Antibody Fv designs against a rosid phosphatase-domain protein

The target was a tyrosine specific protein phosphatases domain-containing protein from rosids.

Target sequence: MSCFSGMNYTLITDNLIVGSQPQKPEDIDHLKQEEKVAYILNLQQDNDIEYWGIDLQPIIKRCRQLGIHHMRTPARDFDPDSLRNILPKAVSSLEWAIAEGKGRVYVHCTAGLGRAPAVAIAYMFWFCGMNVSILHCIIHFL

Starting Fv, numbered sequentially along each chain: VH: QVQLQESGPGLVAPSQSLSITCTVSGFSLTSNSVNWVRQPPGKGLEWLGMISLKGSTEYNSALKSRLSISKDNSKSQVFLKMNSLHTDDTARYYCARVNNLRWGYWGQGTTLTVSS VL: DIVLTQSPASLSASVGETVTITCRASGNLNGLVAWYQQKQGKSPQLLVYYVSNLGDGVPSRFSGSGSGTQYSLKINSLQPDDFGSYYCQHANPYYTTFGGGTKLEIK

Predicted starting complex, target first:
């Protein structure tokens, strides 16, 4: 639902946001200040970031400066097997960050409409006991 | 100011090779990827391939055996080569920059005619 | 590879009308969809990226929507400058494909 400088994202639960890739360090300032993000889970591979011309190093530096924990669990886009292989690590990282409770978790891929919603669905199914049909509707409500 | 400009031979005989240069300004090839697209007269857009900021390439699978993309970062130039030309390769050829998740800048294109 | 099918292939409309162009994909695009306008003799120009984000300087009468395998570009209150060709695009780090195009002409 929310948009900032081409970054699209939606609050899924009180503690969980799903969205598109931050493009520049100022996007990190926004996530910290306006959305109280303390953790980022990035599902992109290096070639996603390189292809789209995003410089990840200033983004990671800004995360460090603001006390945001930047985590990566790369999965190949458009590859269900790749996503399934990283799901245990991604969902475990997400559960750890939410349980630590220092702020919200921002889970993202490139557009925020593929890999990141899938991880959020898997997390809520496994740890929150939610019906998959309801979860799918919530994520598509964008 | 971001600009891309294609330059090529204009007219080439069948079975010969094409070489087109994309000269860029206002940005660095070490921070941006570049894509090649062609458009036959009166027809739609066809992606040819790309070169990433680190030099990795990808190609249209139907044309891969005939295509080569390379670049010279210091000269701000990207090169498209195509071998074994056919009359079907007659088209306007474009280069385009991808940056910050979008294809926001395209060259004006250069026309190639393949004719005997 | 994913195939994009645009419809209609051509469309006649009057200034002030609202039109919708669709792009159907042979597989899920995960929202990696853009739309371009191309006027005769000119390069394509970005209208919409990531389904619904407007490119720089694009008027708000343009809007994109869709998910999964079906996407649309809507043009409200057509202006004379809006006539030309429109293309949908799917792009990812491994390949790019374009729809066949839609020619929008003055009625």
């Amino acid at each position: 639902m929310s948009c900032f400088s081409g970054m699209n994202y939606t609050l899924i639960t009180d503690n969980l946001i799903v969205g598109s890739q931050p493009q520049k360090p100022e996007d990190i300032d926004h996530l910290k200040q306006e959305e109280k993000v303390a953790y980022i889970l990035n599902l992109q591979q290096d070639n996603d970031i390189e292809y789209w011309g995003i410089d990840l190093q200033p983004i990671i530096k800004r995360c460090r400066q603001l006390g945001i924990h930047h985590m990566r669990t790369p999965a190949r886009d458009f590859d269900p097997d790749s996503l399934r292989n990283i799901l245990p690590k991604a969902v475990s990282s997400l559960e750890w960050a939410i349980a630590e409770g220092k702020g919200r978790v921002y889970v993202h891929c490139t557009a925020g409409l593929g890999r990141a919603p899938a991880v959020a669905i898997a997390y809520m199914f496994w740890f929150c006991g939610m019906n998959v049909s309801i979860l799918h509707c919530i994520i598509h409500f964008l | 100011q971001v600009q891309l400009q294609e330059s090529g031979p204009g007219l080439v005989a069948p079975s010969q090779s094409l070489s087109i240069t994309c000269t860029v300004s206002g940005f660095s090839l070490t921070s941006n990827s570049v894509n090649w697209v062609r458009q036959p007269p009166g027809k739609g857009l066809e992606w040819l391939g790309m070169i990433s900021l680190k030099g990795s390439t990808e190609y249209n699978s139907a044309l891969k055996s005939r295509l080569s993309i390379s670049k010279d970062n210091s000269k701000s130039q990207v090169f498209l080569k195509m071998n074994s030309l056919h009359t079907d390769d007659t088209a306007r050829y474009y280069c385009a920059r991808v940056n910050n998740l979008r294809w926001g800048y395209w060259g004006q294109g250069t026309t190639l005619t393949v004719s005997s | 590879d994913i195939v994009l099918t645009q419809s209609p292939a051509s469309l006649s409309a009057s200034v002030g009308e609202t039109v919708t162009i669709t792009c159907r994909a042979s597989g899920n695009l995960n929202g990696l969809v853009a739309w371009y306008q191309q006027k005769q003799g000119k390069s394509p120009q970005l209208l919409v990226y990531y389904v619904s984000n407007l490119g720089d300087g694009v008027p708000s009468r343009f809007s994109g929507s869709g998910s999964g395998t079906q996407y649309s570009l809507k043009i409200n209150s057509l202006q004379p400058d809006d006539f030309g060709s429109y293309y949908c695009q799917h792009a990812n780090p491994y390949y790019t494909t374009f729809g066949g195009g839609t020619k929008l002409e003055i009625k």

Nothing was assayed: all structures and effects on binding were predicted by a model.

The first design combined heavy-chain N99V + light-chain Y94L and badly underperformed the starting Fv in silico. Light-chain Tyr94, in CDR-L3, had hydrogen-bonded to target Gln45 and Asn47 and rested against Arg76, while heavy-chain Asn99, in CDR-H3, had only grazed target Trp52 and Gly53. Leucine cannot make those hydrogen bonds, but the variant could not be placed reliably, and neither replacement could be singled out. The starting Fv remained the incumbent.

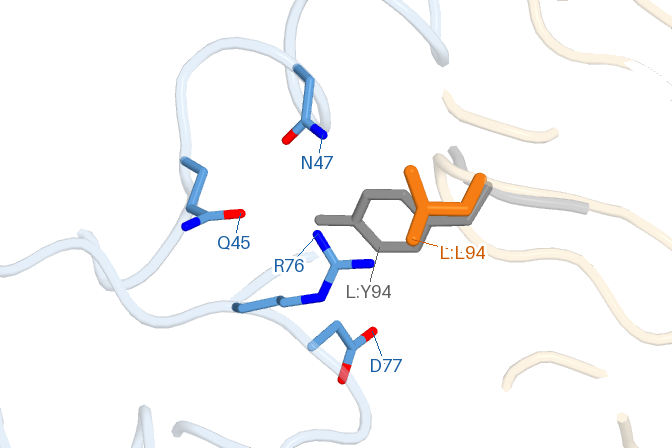
Light-chain Y94L is laid onto the earlier pose beside target Gln45, Asn47, Arg76 and Asp77, with the old side chain gray, the new one orange and target residues blue. Throughout, dashed lines are the polar contacts of just the one model drawn; the description keeps to bonds found in a majority of the models.

With light-chain Y50K, the modelled interface deteriorated sharply. The CDR-L2 tyrosine had lain against target Thr110 and Ala111, and the lysine variant had no dependable binding geometry. These small, uncharged residues probably suited a broad ring better than a flexible, charged side chain.

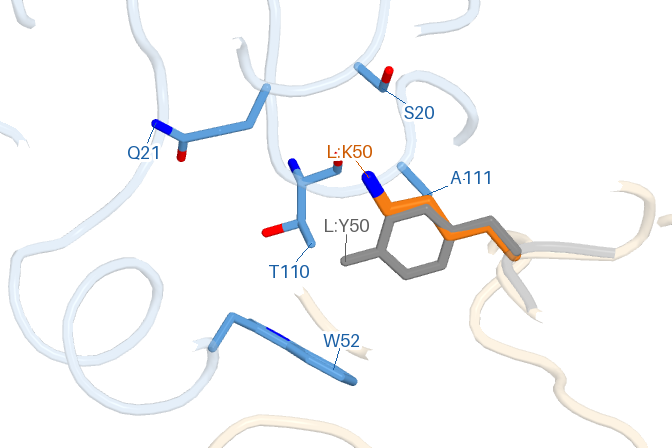
Light-chain Y50K is overlaid on the earlier pose near target Gln21, Trp52, Thr110 and Ala111.

Light-chain L32I + Y50E underperformed the incumbent in silico. In CDR-L1, Leu32 had contacted target Phe78 and Thr110; isoleucine kept Thr110 but exchanged Phe78 for Trp52 and Ala111. Light-chain Glu50 gave up the tyrosine's packing and merely brushed target Asn8. Although light-chain Asn30 gained contact with target Leu113, CDR-H3 lost hydrogen bonds to target Trp52 and Gln23 and contact with Ile54. The result fitted a preference for the ring at light-chain position 50, without isolating it.

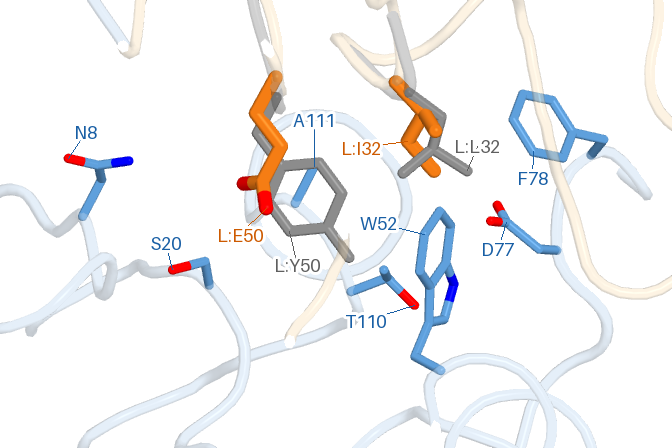
Light-chain L32I + Y50E is shown with target Asn8, Trp52, Phe78, Thr110 and Ala111.

Light-chain Y94H caused a large deterioration of the modelled interface. No trustworthy pose emerged to compare with the tyrosine's contacts at target Gln45, Asn47 and Arg76. Histidine is also aromatic and can form hydrogen bonds, so those properties alone were apparently insufficient in the starting Fv.

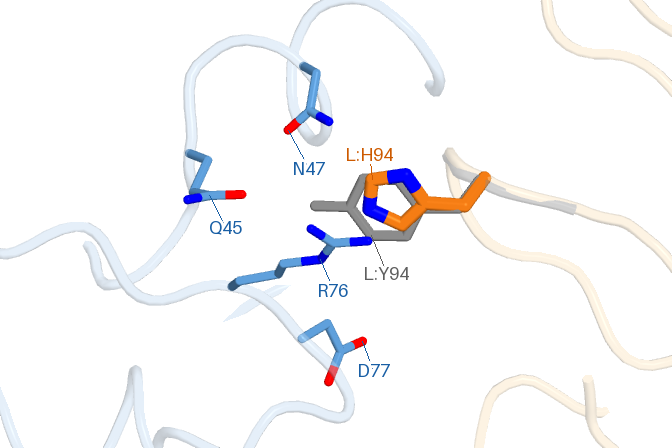
Light-chain Y94H appears with target Gln45, Asn47, Arg76 and Asp77.

The design carrying heavy-chain S56R + N99H outperformed the starting Fv in silico and became the incumbent. Ser56 in CDR-H2 had made no lasting contact, whereas the longer arginine reached target Asn47. Heavy-chain His99, like the asparagine before it, only skimmed target Trp52 and Gly53. Target Tyr51 gained packing from heavy-chain Ser33 and Val98 and lost its hydrogen bond to light-chain Thr96. Arginine's reach was a plausible contributor, but the gain belonged to the pair, and both were carried forward.

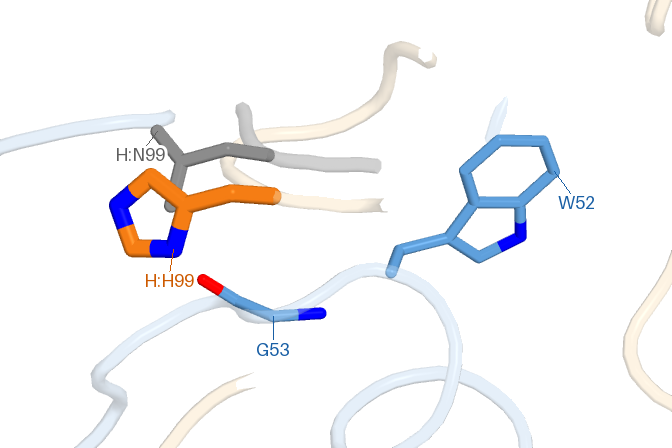
Heavy-chain N99H is drawn beside target Trp52 and Gly53.

After heavy-chain N100F, the modelled interface deteriorated severely. Asn100 in CDR-H3 had formed backbone-to-backbone hydrogen bonds with target Trp52 and Gly53, and the variant could not be docked with confidence. Backbone pairing still depends on the side chain fitting, and a bulky ring may have crowded the loop out of position.

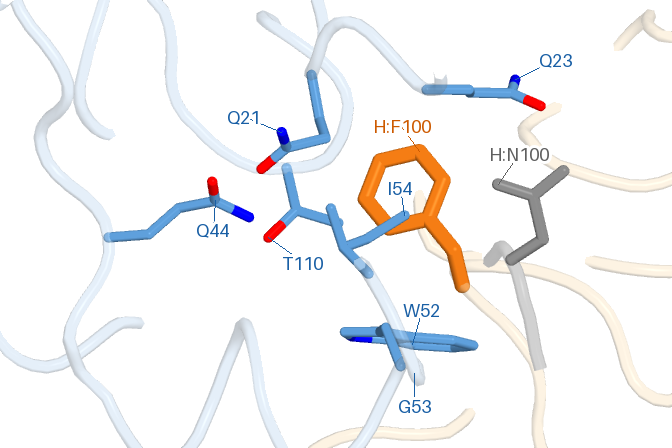
Heavy-chain N100F is superimposed on the earlier pose among target Gln23, Trp52, Gly53 and Ile54.

Light-chain L29V improved the modelled interface and was kept in the new incumbent. Leucine and valine both made only marginal contact with target Phe78 from this CDR-L1 position, and light-chain Asn53 lost its hydrogen bond to the backbone of target Gly6. The contacts did not explain the gain, though the smaller, branched residue may have seated the loop better.

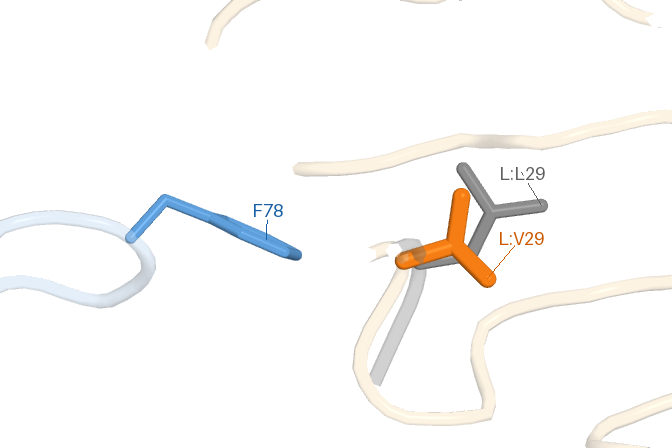
Light-chain L29V is shown next to target Phe78.

Light-chain N30Y underperformed by a wide margin in silico. The CDR-L1 asparagine had hydrogen-bonded to target Asp77 while sitting against Phe78 and Gly114. Tyrosine retained that packing and added target Leu113, but the bond to Asp77 disappeared, as did the contact between light-chain Leu32 and target Thr110. Extra hydrophobic contact seemed a poor exchange for a compact donor facing a carboxylate.

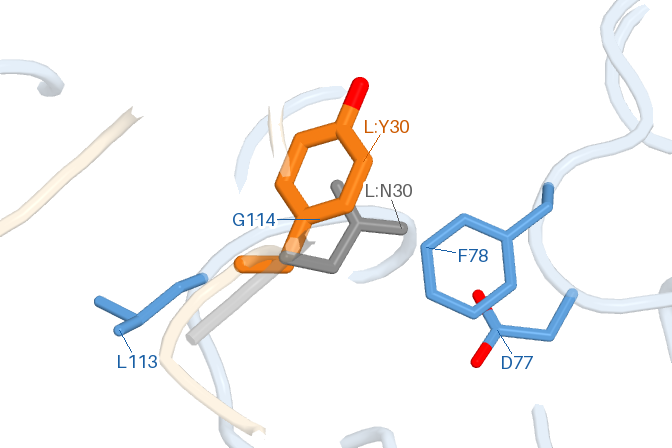
Light-chain N30Y appears among target Asp77, Phe78, Leu113 and Gly114.

Heavy-chain S33I led to a steep deterioration of the modelled interface. Ser33 in CDR-H1 had nestled against target Tyr51 and hydrogen-bonded to the backbone of Glu50 and Tyr51. The variant's placement was uncertain, but isoleucine lacks a hydroxyl and was probably too bulky for so close an approach.

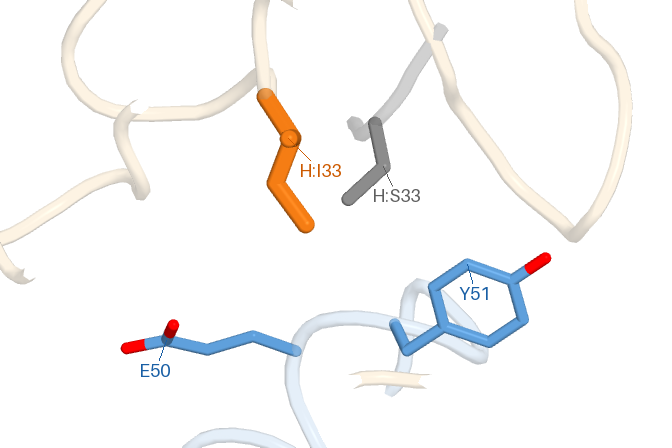
Heavy-chain S33I is drawn with target Glu50 and Tyr51.

The pair heavy-chain N100G + L101S greatly underperformed the incumbent in silico. In CDR-H3, Gly100 preserved the backbone bond to target Trp52. Leu101 in the same loop had contacted target Gln21, Gln23, Trp52 and Ile54 and made its own backbone bond to Trp52; serine kept only packing against Trp52. Hydrogen bonds from heavy-chain His99 and Arg102 to target Gly53 and Gln23 also vanished, though light-chain Tyr50 gained one to target Gln21. Either glycine's flexibility or the loss of leucine's bulk could have unsettled the loop.

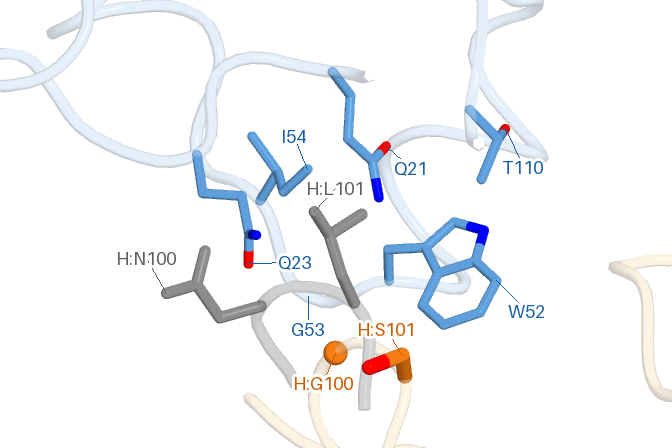
Heavy-chain N100G + L101S is shown with target Gln21, Gln23, Trp52, Gly53 and Ile54.

With heavy-chain S31D + light-chain N53F, the modelled interface deteriorated. Position 31 in CDR-H1 scarcely reached target Gly53 before or after. In CDR-L2, Asn53 had touched target Gly6 and hydrogen-bonded to Asn8, while phenylalanine lay across Gly6, Met7 and Asn8 without that bond. Losing the polar partner may have mattered, but a cost from the new aspartate could not be excluded.

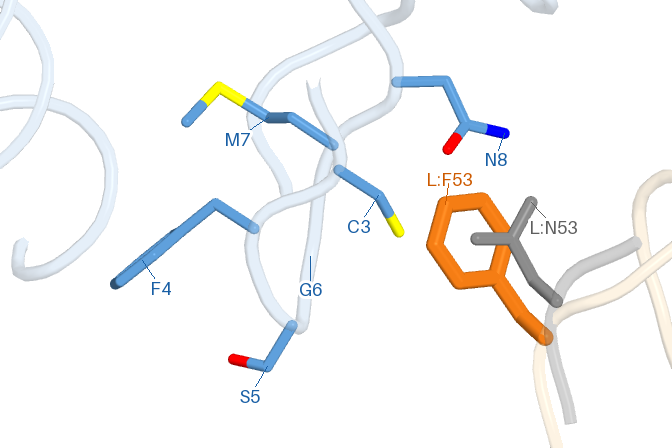
Light-chain N53F appears beside the target stretch from Cys3 to Asn8.

Light-chain N53R underperformed heavily in silico. Arginine held neither of the asparagine's contacts with target Gly6 and Asn8 and found no stable alternative. The salt bridge from heavy-chain Lys54 to target Glu50 was lost too, along with CDR-H3 contacts to target Gly53 and Gln21. A long cation here appeared to disturb the fit of both chains.

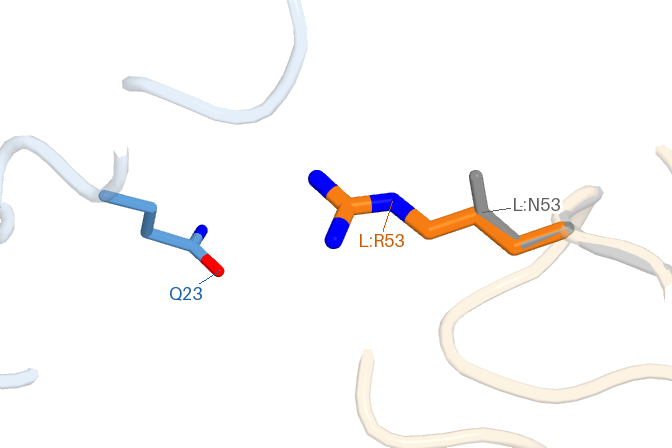
Light-chain N53R is shown with target Gln23, the old binder laid onto the new pose.

Combining heavy-chain N35D + light-chain Y94K made the modelled interface deteriorate greatly. Asn35 in CDR-H1 had lightly touched target Tyr51, and light-chain Tyr94 had hydrogen-bonded to target Gln45 and Arg76. Neither new residue engaged the target consistently, and the Fv shifted, losing contacts with target Glu50 and Asp48. Repulsion between lysine and target Arg76 was one possible cause, and a poorly accommodated aspartate another.

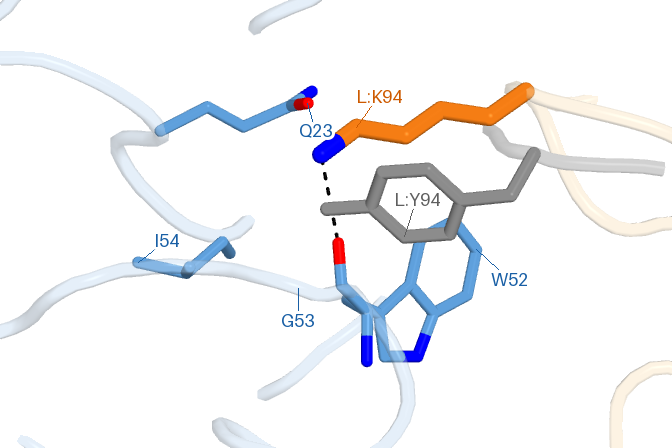
Light-chain Y94K is drawn with target Gln23, Trp52, Gly53 and Ile54, the old binder overlaid on the new pose.

Heavy-chain L101S alone outperformed the incumbent in silico and was carried forward. Serine gave up leucine's packing but retained the backbone bond to target Trp52 and added a hydrogen bond to Gln23. Light-chain Asn53 also regained its bond to target Gly6. A small hydroxyl evidently suited this glutamine-lined patch. Since heavy-chain N100G + L101S had been built on the same incumbent, the comparison pointed to glycine as that pair's liability.

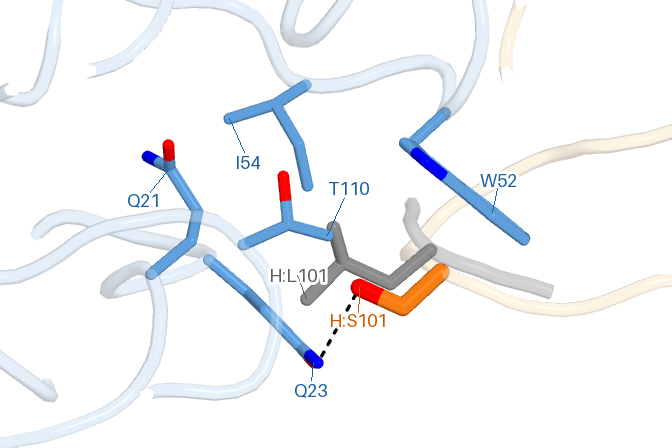
Heavy-chain L101S appears among target Gln21, Gln23, Trp52, Ile54 and Thr110.

Heavy-chain S31G left the modelled interface essentially unchanged and was not adopted. Serine and glycine each made only glancing contact with target Gly53, suggesting that this side chain contributed little.

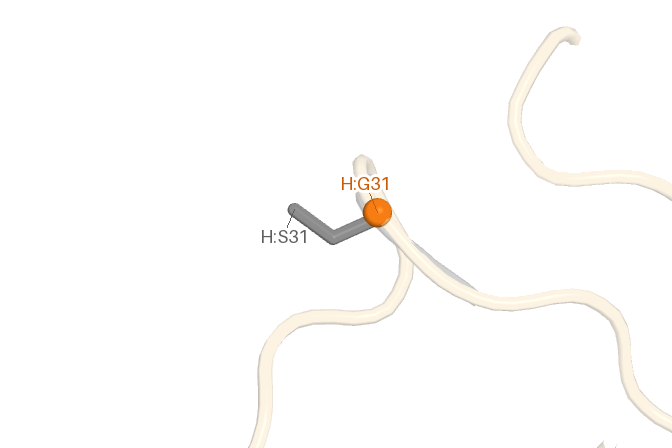
Heavy-chain S31G is shown with no target residue close enough to draw.

Light-chain Y94N performed about level with the incumbent in silico, and tyrosine was retained. Asparagine made no persistent contact in place of those with target Gln45 and Arg76. Heavy-chain Arg56 also let go of target Asn47, and light-chain His90 of target Phe78. The contacts did not account for this tolerance. Tyrosine was apparently dispensable here, so the earlier losses may have reflected the particular substitutes, their accompanying replacements or the older backgrounds.

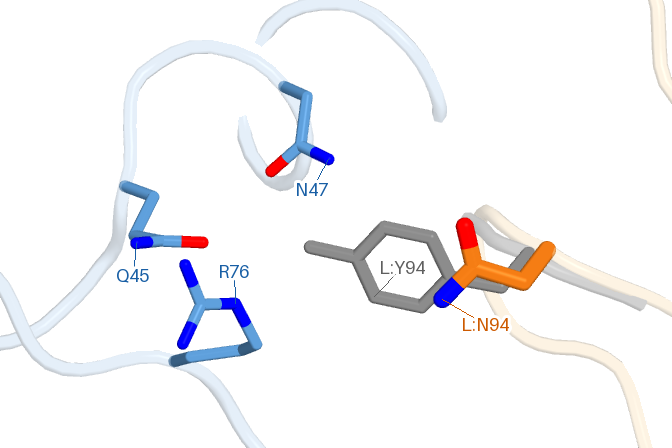
Light-chain Y94N is drawn beside target Gln45, Asn47 and Arg76.

With light-chain N53D, the modelled interface deteriorated. Aspartate kept the hydrogen bond to target Asn8 but lost the one to the Gly6 backbone, while heavy-chain Ser101 and light-chain Tyr50 gained bonds to target Gln21. An earlier design had improved despite losing the Gly6 bond, so the added charge may have mattered more than that bond alone.

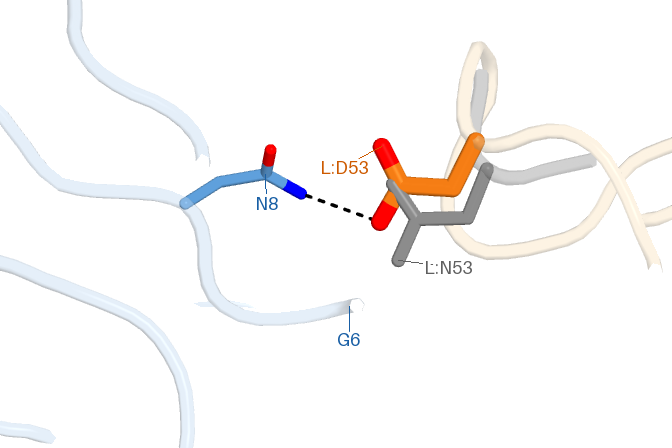
Light-chain N53D appears with target Gly6 and Asn8.

The best design carried heavy-chain S56R + N99H + L101S and light-chain L29V. It far outperformed the starting Fv in silico, and its interface was predicted with confidence.

Final Fv: VH: QVQLQESGPGLVAPSQSLSITCTVSGFSLTSNSVNWVRQPPGKGLEWLGMISLKGRTEYNSALKSRLSISKDNSKSQVFLKMNSLHTDDTARYYCARVHNSRWGYWGQGTTLTVSS VL: DIVLTQSPASLSASVGETVTITCRASGNVNGLVAWYQQKQGKSPQLLVYYVSNLGDGVPSRFSGSGSGTQYSLKINSLQPDDFGSYYCQHANPYYTTFGGGTKLEIK

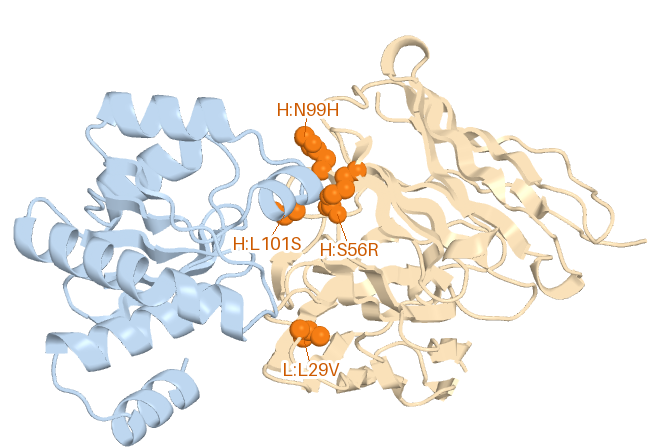
The final complex is shown with the target pale blue, the binder pale orange and side chains that differ from the start as orange spheres.

The predictions favored a binder that gripped target Glu50 through Gly53 closely. On the heavy chain, this meant a small hydroxyl at Ser33, a positive Lys54 opposite target Glu50, and hydrophobic Met50 and Val98 against target Tyr51. Compact polar residues, heavy-chain Asn100 and Ser101, paired with the backbone of target Trp52, the serine also bonding to target Gln23. Heavy-chain Arg56 and His99, favored as a pair, ended with hydrogen bonds to target Asn47 and Gly53, respectively.

On the light chain, the predictions favored valine at 29, Leu32 and aromatic Tyr50 over the target patch of Phe78, Thr110 and Ala111, and neutral amides at 30 and 53 facing target Asp77 and Asn8. Light-chain position 94 accepted tyrosine or, in the final background, asparagine, and heavy-chain position 31 tolerated glycine.

The predictions argued against bulk at heavy-chain 33 and 100 or light-chain 30, glycine at heavy-chain 100 beside Ser101, charge at light-chain 50 or 53, and histidine at light-chain 94. Where a small polar residue already made a hydrogen bond, preserving it generally fared better in silico than adding surface.